Interviewer: The target is I-Kappa-B like protein N1 from Microplitis demolitor bracovirus: MEFSVRTIINNKVYINGENLLHAMCRHGNSLALSIIAQSINKNYQYLLNEYNREGRKCIHIAAVMHKGQVATELIIILLNFGADVNGRVLCTGDTVLHIAVYLKDYYLAEWLCRRSGININARNICRTHTISNSTEEKR

The starting nanobody, numbered sequentially along its chain, is: EVQLVESGGGLVQPGRSLTLSCAASGSGFSKAVMGWYRQAPGKQRELVAAILGTFTSYADSVKGRFTISRDNAKNSIYLQMNSLRPEDTALYYCARQDLGPPFKQYWGQGTQVTVSS

Predicted structure:
Amino acid sequence: MEFSVRTIINNKVYINGENLLHAMCRHGNSLALSIIAQSINKNYQYLLNEYNREGRKCIHIAAVMHKGQVATELIIILLNFGADVNGRVLCTGDTVLHIAVYLKDYYLAEWLCRRSGININARNICRTHTISNSTEEKR
Amino acid sequence: EVQLVESGGGLVQPGRSLTLSCAASGSGFSKAVMGWYRQAPGKQRELVAAILGTFTSYADSVKGRFTISRDNAKNSIYLQMNSLRPEDTALYYCARQDLGPPFKQYWGQGTQVTVSS
């Protein structure tokens, strides 16, 4: 059983530098993400912190590719597996909150503001654009 | 080629039980994530339960009441639903998620569960 999941992880063809968690988040499949997160041990938590070729962790893919309730479902699964809600895109420093605000996903942004440990004051490289959105309810 | 056919839905009183079945066709059943989603009128589809091999996962709203299981010989999964509540009323979908490229997802047509006095 663990061999089957481990074999999928180890033998997966990585497109754009993505791992299995990136792929499940990209396709929006909370069914697969939930079971994979529960079936692998803590030694696979490093998958949460791997960057794809664009410098994004799987949590960022969830916020970029999906909106609203779908995005929150994916992200809560990742957080329960140990993802950092304040994790940053490598090149820009964006958190998932920056992404939600930038994409005008206000459901996700409001939900993220209620997460334990959320850093609502995080700064990124492109702060001019995120700061100019100051009407986006600072939380 | 992958087809998923749900059955076992119906009208039941609160507190009673139902078992849903999903028969799968096509290859790769044993290596895919199988699961159940549900959609109530006016709401978005939500994950209920998932199974991969012997590992299971459940939505918080159904933990302790619902049990997912699989029978590889019959290419089938089941959802045992106990202590049913009116809020469990929904169209229940069987789903399959392949874990290799292209990561295809497959859906059944759904079976209605109505919990009402």

Designer: Every structure and outcome here is a computed prediction, with no experimental check.

Interviewer: The first trial is F55I, in the binder's CDR2. What does Phe55 touch, and what happens?

Designer: The starting design has no reliable placement on the target, so its contacts are unknown. The mutant ranks about the same. Trading the aromatic ring for a branched aliphatic chain leaves the placement unresolved.

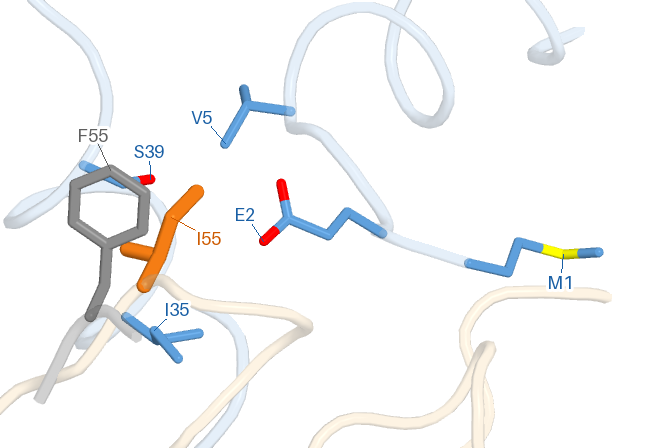
F55I, with the old side chain gray, the new one orange, and target residues including Met1, Ile35 and Ser39 blue. Dashes in these pictures mark polar contacts in a single prediction; the discussion ignores those that don't recur across predictions.

Interviewer: What about L52F, in the same loop?

Designer: Leu52 has no assignable partner, and the mutation is probably disfavored by the calculation. Phenylalanine is bulkier and more rigid, but the complex is too uncertain to show whether that matters.

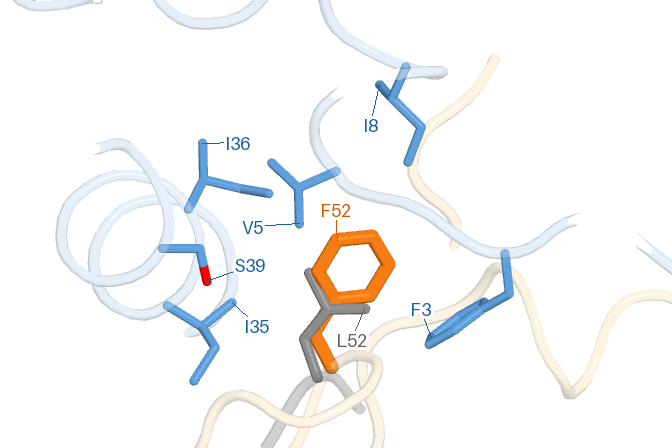
L52F near target Phe3, Val5, Ile8 and Ile35.

Interviewer: How does G35W/Q105L fare?

Designer: Gly35 is in CDR1 and Gln105 in CDR3, both with unknown contacts. The pair probably underperforms in silico. Both substitutions add hydrophobic surface without settling the docking, and their effects cannot be separated.

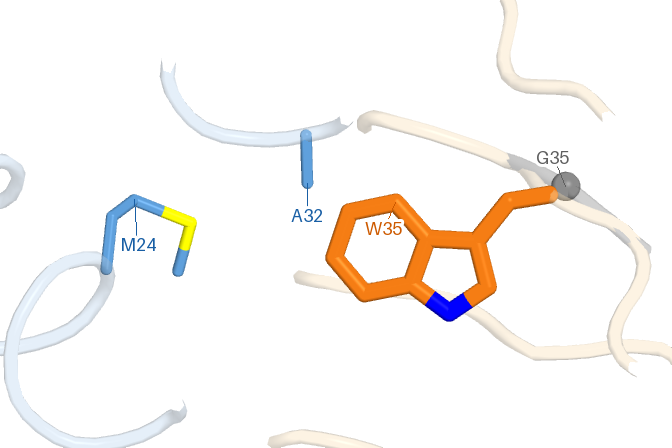
G35W near target Met24 and Ala32, with the old binder laid onto the new pose.

Interviewer: And A50I/T56G?

Designer: This enlarges one CDR2 side chain and removes another, neither with known partners. It ranks worse than the start. Crowding at 50 or a looser backbone at 56 could be responsible, though no trustworthy interface supports either idea.

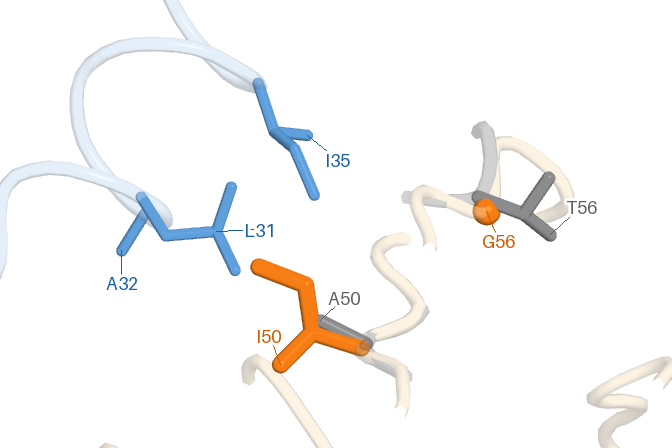
A50I/T56G near target Leu31, Ala32 and Ile35, with the old binder laid onto the new pose.

Interviewer: What does M34V do in CDR1?

Designer: Met34 cannot be tied to any target residue. Valine probably ranks worse, and the placement stays uncertain. A shorter, branched side chain might alter the nanobody's own packing, but that is conjecture.

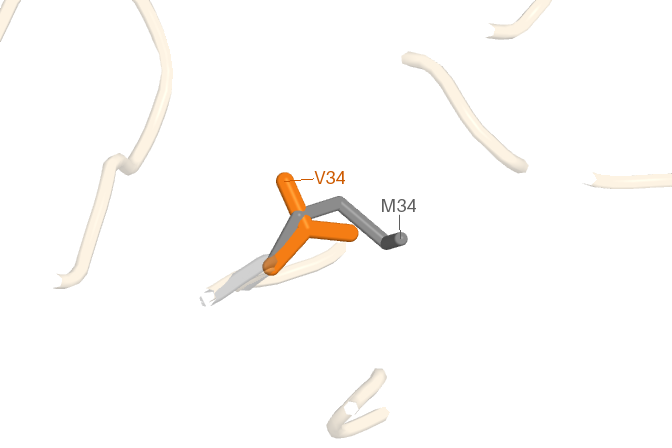
M34V, with the old binder laid onto the new pose and no target residue close enough to draw.

Interviewer: What about T54S, in CDR2?

Designer: It removes a methyl group from Thr54, whose contacts are unknown, and keeps the hydroxyl. The ranking is essentially unchanged, and the docking remains unresolved.

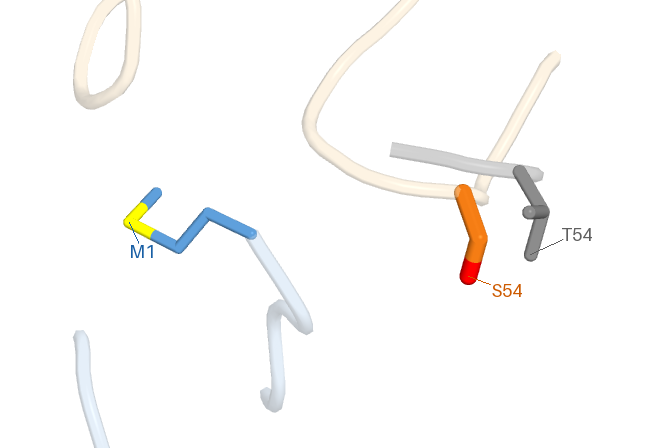
T54S near target Met1.

Interviewer: And S57A, further along that loop?

Designer: Here the hydroxyl goes, again from a residue with no established partner. The calculation probably disfavors it. There are no dependable contacts to explain why.

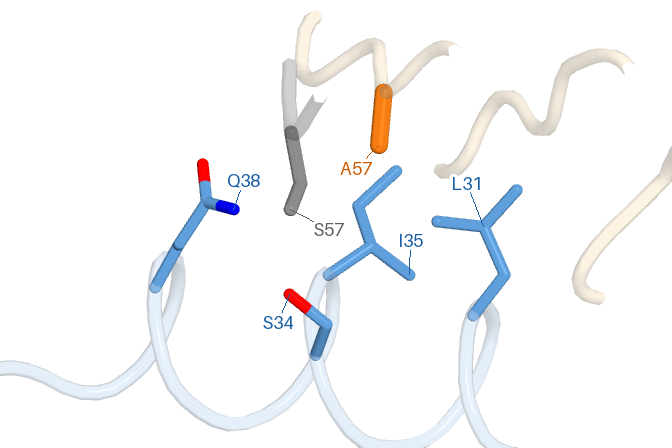
S57A near target Leu31, Ser34, Ile35 and Gln38.

Interviewer: How does F55R/L99F compare?

Designer: It puts a positive charge in CDR2 and a ring in CDR3, replacing residues whose partners are undetermined. The pair ranks level with the start. No clear binding mode emerges, and the two effects could be small or could cancel.

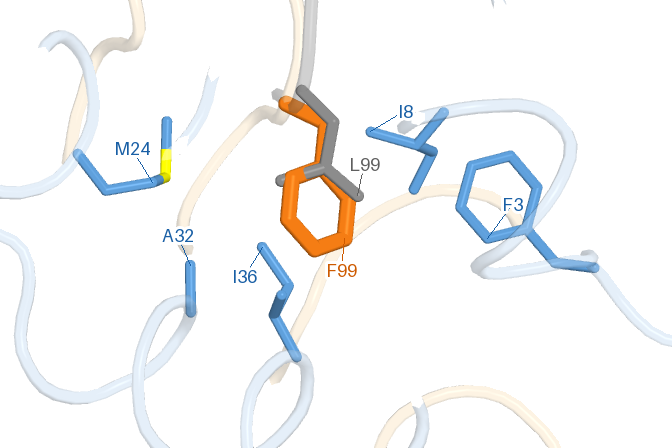
L99F near target Phe3, Ile8, Met24 and Ile36.

Interviewer: What happens with F55Y?

Designer: This adds a hydroxyl to the Phe55 ring, whose surroundings are still undefined. It makes little difference in silico, and the placement is still doubtful. The start remains the running best.

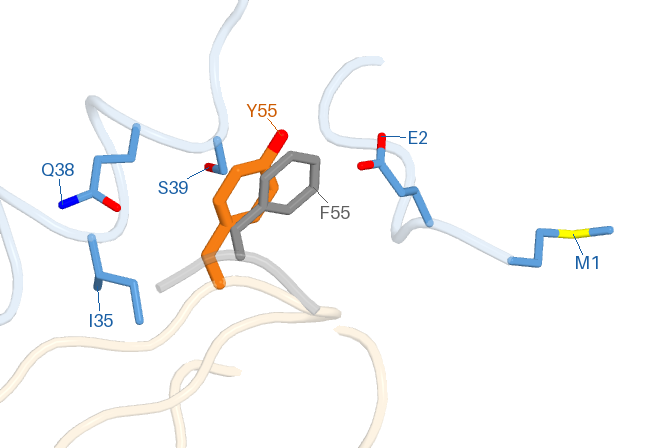
F55Y near target Met1, Ile35, Gln38 and Ser39.

Interviewer: What about Q97E/Q105A?

Designer: Two CDR3 glutamines with unknown contacts become glutamate and alanine. This ranks far better and becomes the running best. The binder now has a credible placement, with Glu97 lying against target Asn29 and Leu31 and hydrogen bonding to the backbone of Ser30, Leu31 and Ala32. Ala105 makes no consistent target contact.

Those backbone groups sit at the start of a target helix, where exposed amide hydrogens and a partial positive charge suit a carboxylate. Glu97 plausibly caps the helix, though this trial cannot separate its contribution from that of Ala105.

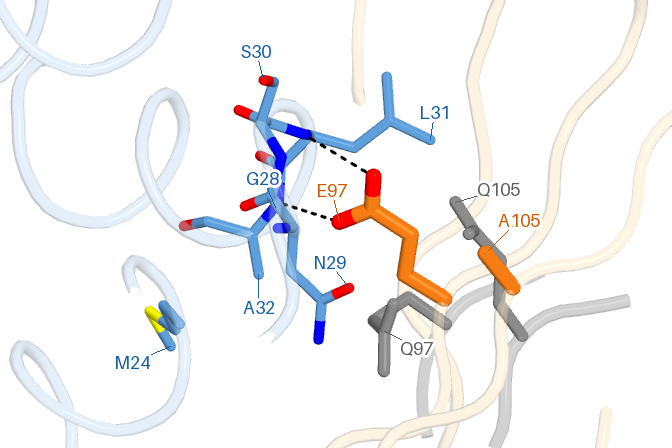
Q97E/Q105A with target Asn29, Ser30, Leu31 and Ala32.

Interviewer: With that pair carried forward, what does F55Q do?

Designer: Phe55 now rests against target Phe3, Ile35 and Ser39. Glutamine is predicted to improve binding and is kept. It only grazes target Met1, Ile35 and Ser39, while the binder's framework Tyr37 gains contact with target Ser30 and hydrogen bonds to the backbone of Ser30 and Leu31.

The backbones of binder Thr56 and Tyr58 lose hydrogen bonds to target Ser39 and Gln38, respectively, and binder Ser57 leaves Gln38. Removing the ring may let the nanobody settle toward the start of the helix.

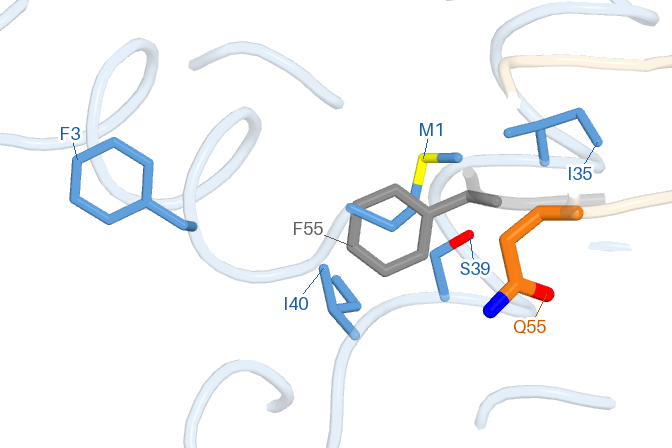
F55Q near target Met1, Phe3, Ile35 and Ser39.

Interviewer: And Q55I, replacing that lightly touching glutamine?

Designer: It outperforms the glutamine version in silico and becomes the running best. Ile55 sits against target Ile35 and Ser39, and binder Val33 also gains contact with Ile35. A compact hydrophobic side chain seems to suit this helix face better than a polar amide or a large ring. Isoleucine makes no evident difference in the starting design, so its benefit probably depends on the placement that comes with Q97E/Q105A.

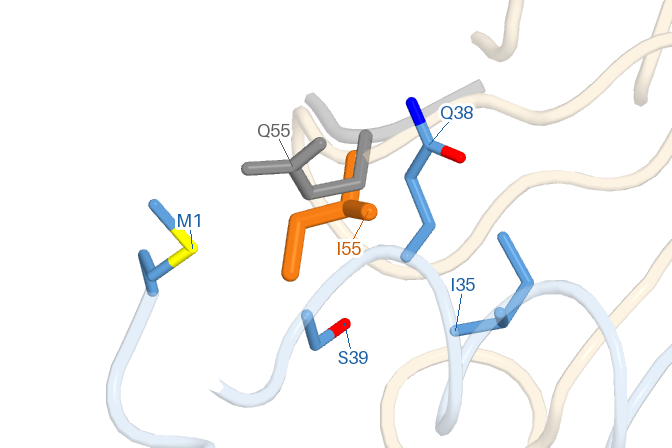
Q55I near target Met1, Ile35, Gln38 and Ser39.

Interviewer: How about L99V, in CDR3?

Designer: Leu99 contacts target Ile8 and Ile36. Valine ranks about the same, so leucine stays. Val99 only brushes target Leu20, Met24, Ala32 and Ile36, but binder Arg45 gains a hydrogen bond to target Ser30, and binder Leu52 and Phe103 reach target Met1 and Leu20, respectively. These adjustments may offset the looser fit.

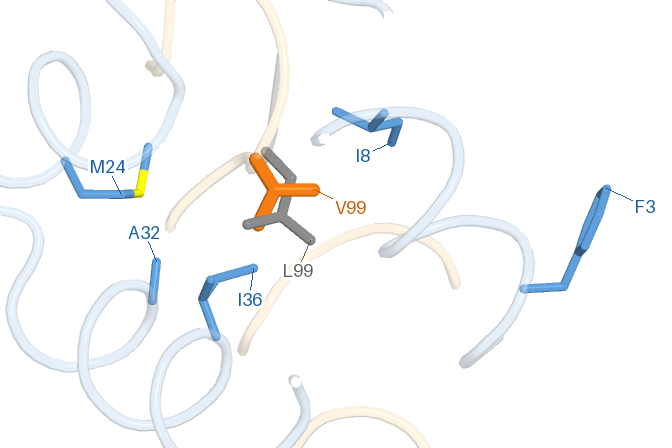
L99V near target Ile8, Met24, Ala32 and Ile36.

Interviewer: What does P101I do in that loop?

Designer: Pro101 lies against target Tyr14. The mutation is strongly disfavored by the calculation. Ile101 meets target Lys12 instead. Binder Phe103 loses target His27, Glu97 loses its hydrogen bond to the target's Leu31 backbone, and Val33 loses target Ile35. New contacts from binder Gln44, Leu52 and Ser57 apparently do not compensate. Proline restricts the backbone, so it may hold CDR3 in a shape that serves several contacts at once.

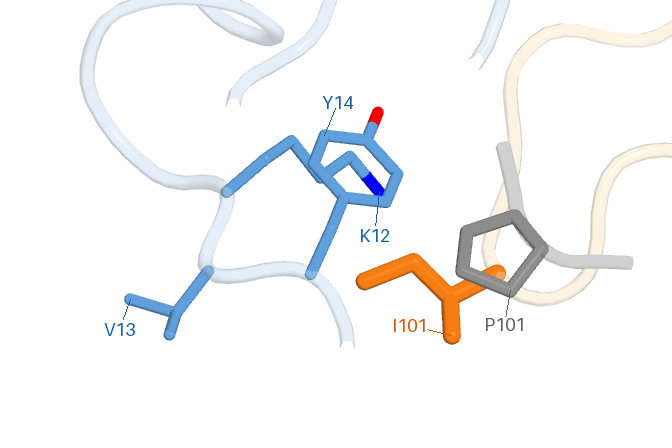
P101I near target Lys12, Val13 and Tyr14.

Interviewer: And S57A/E97Q?

Designer: In the running best, Ser57 touches target Ser34, while Glu97 contacts target Asn29 and Leu31 and hydrogen bonds to the backbone of Leu31 and Ala32. The pair ranks far worse. Ala57 shifts to target Ile35, yet Gln97 keeps the glutamate's contacts. Among other rearrangements, binder Tyr37 bonds to target Ser30's side chain instead of its backbone and loses its packing there.

The contacts alone do not explain so large a drop. Losing the charge at the helix start is a plausible cause, but S57A, probably unfavorable in the starting design, may contribute.

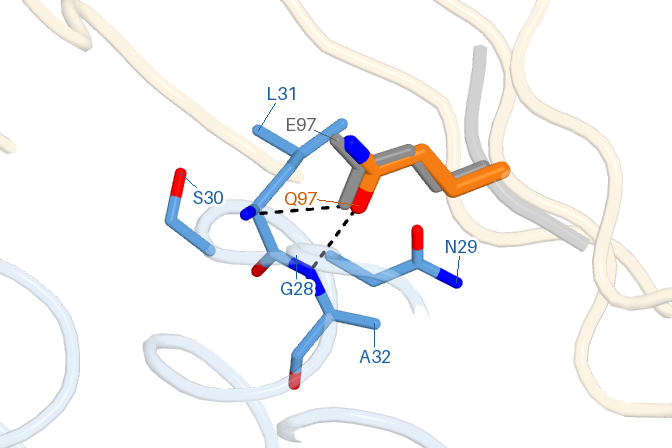
E97Q near target Asn29, Ser30, Leu31 and Ala32.

Interviewer: What about T54S/E97Q?

Designer: Thr54 only skims target Met1, and Glu97 holds the helix start as before. This pair is predicted to impair binding severely. Ser54 lightly touches target Phe3. Gln97 contacts target Asn29 and Ala32 and hydrogen bonds to Asn29, but no longer to the helix backbone. Binder Val33 loses target Ile35, and Tyr37 again shifts at target Ser30, although binder Leu52 and Ile55 gain contacts near the target's N-terminus.

Since T54S is neutral in the starting design and both E97Q pairs fall sharply, losing the carboxylate is the likelier cause, though no trial isolates it.

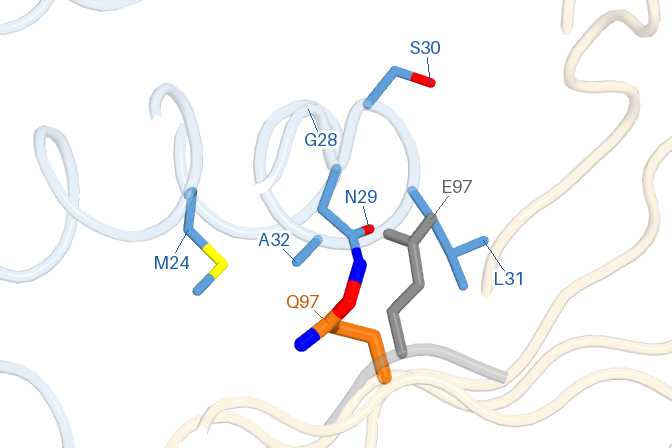
E97Q with target Met24, Asn29, Ser30, Leu31 and Ala32.

Interviewer: Which design ranks best overall?

Designer: The one carrying F55I/Q97E/Q105A, which ranks far better than the start and has a confidently predicted interface. Its sequence is: EVQLVESGGGLVQPGRSLTLSCAASGSGFSKAVMGWYRQAPGKQRELVAAILGTITSYADSVKGRFTISRDNAKNSIYLQMNSLRPEDTALYYCAREDLGPPFKAYWGQGTQVTVSS

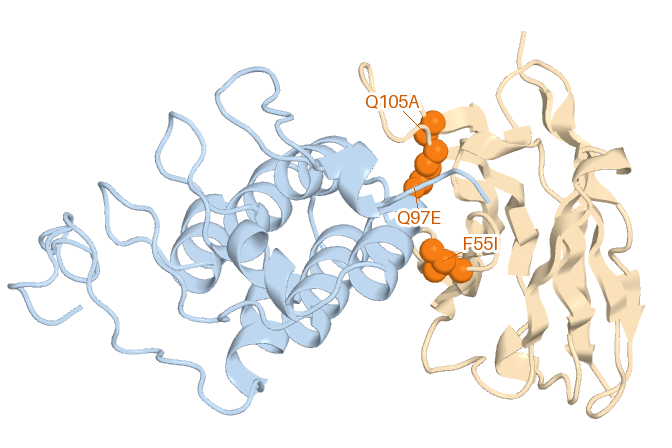
The whole final complex, with the target pale blue, the binder pale orange and the side chains changed by F55I/Q97E/Q105A as orange spheres.

Interviewer: What does this target want from a binder?

Designer: The predictions favor a glutamate at binder position 97, facing the target backbone at Leu31 and Ala32, in a design that also has alanine at 105. With those present, they favor a compact hydrophobic residue at 55 against target Ile35. Binder Val33, Ala50 and Leu52 share that nonpolar patch.

In CDR3, they favor keeping Pro101 against target Tyr14. Nearby, the ring of binder Phe103 meets target Tyr14, Ala23, Met24 and His27, while position 99 accepts leucine or valine. The modelled interface also uses framework residues that these trials leave untested: Tyr37 bonds to the target backbone at Ser30 and Leu31, Gln44 bonds to target Gln69, Arg45 forms a salt bridge with target Glu73, and Leu47 covers target Ser30 and Leu31.

The calculations argue against isoleucine in place of Pro101, combinations that neutralize Glu97, and a bulky phenylalanine at 55 once the binder is seated.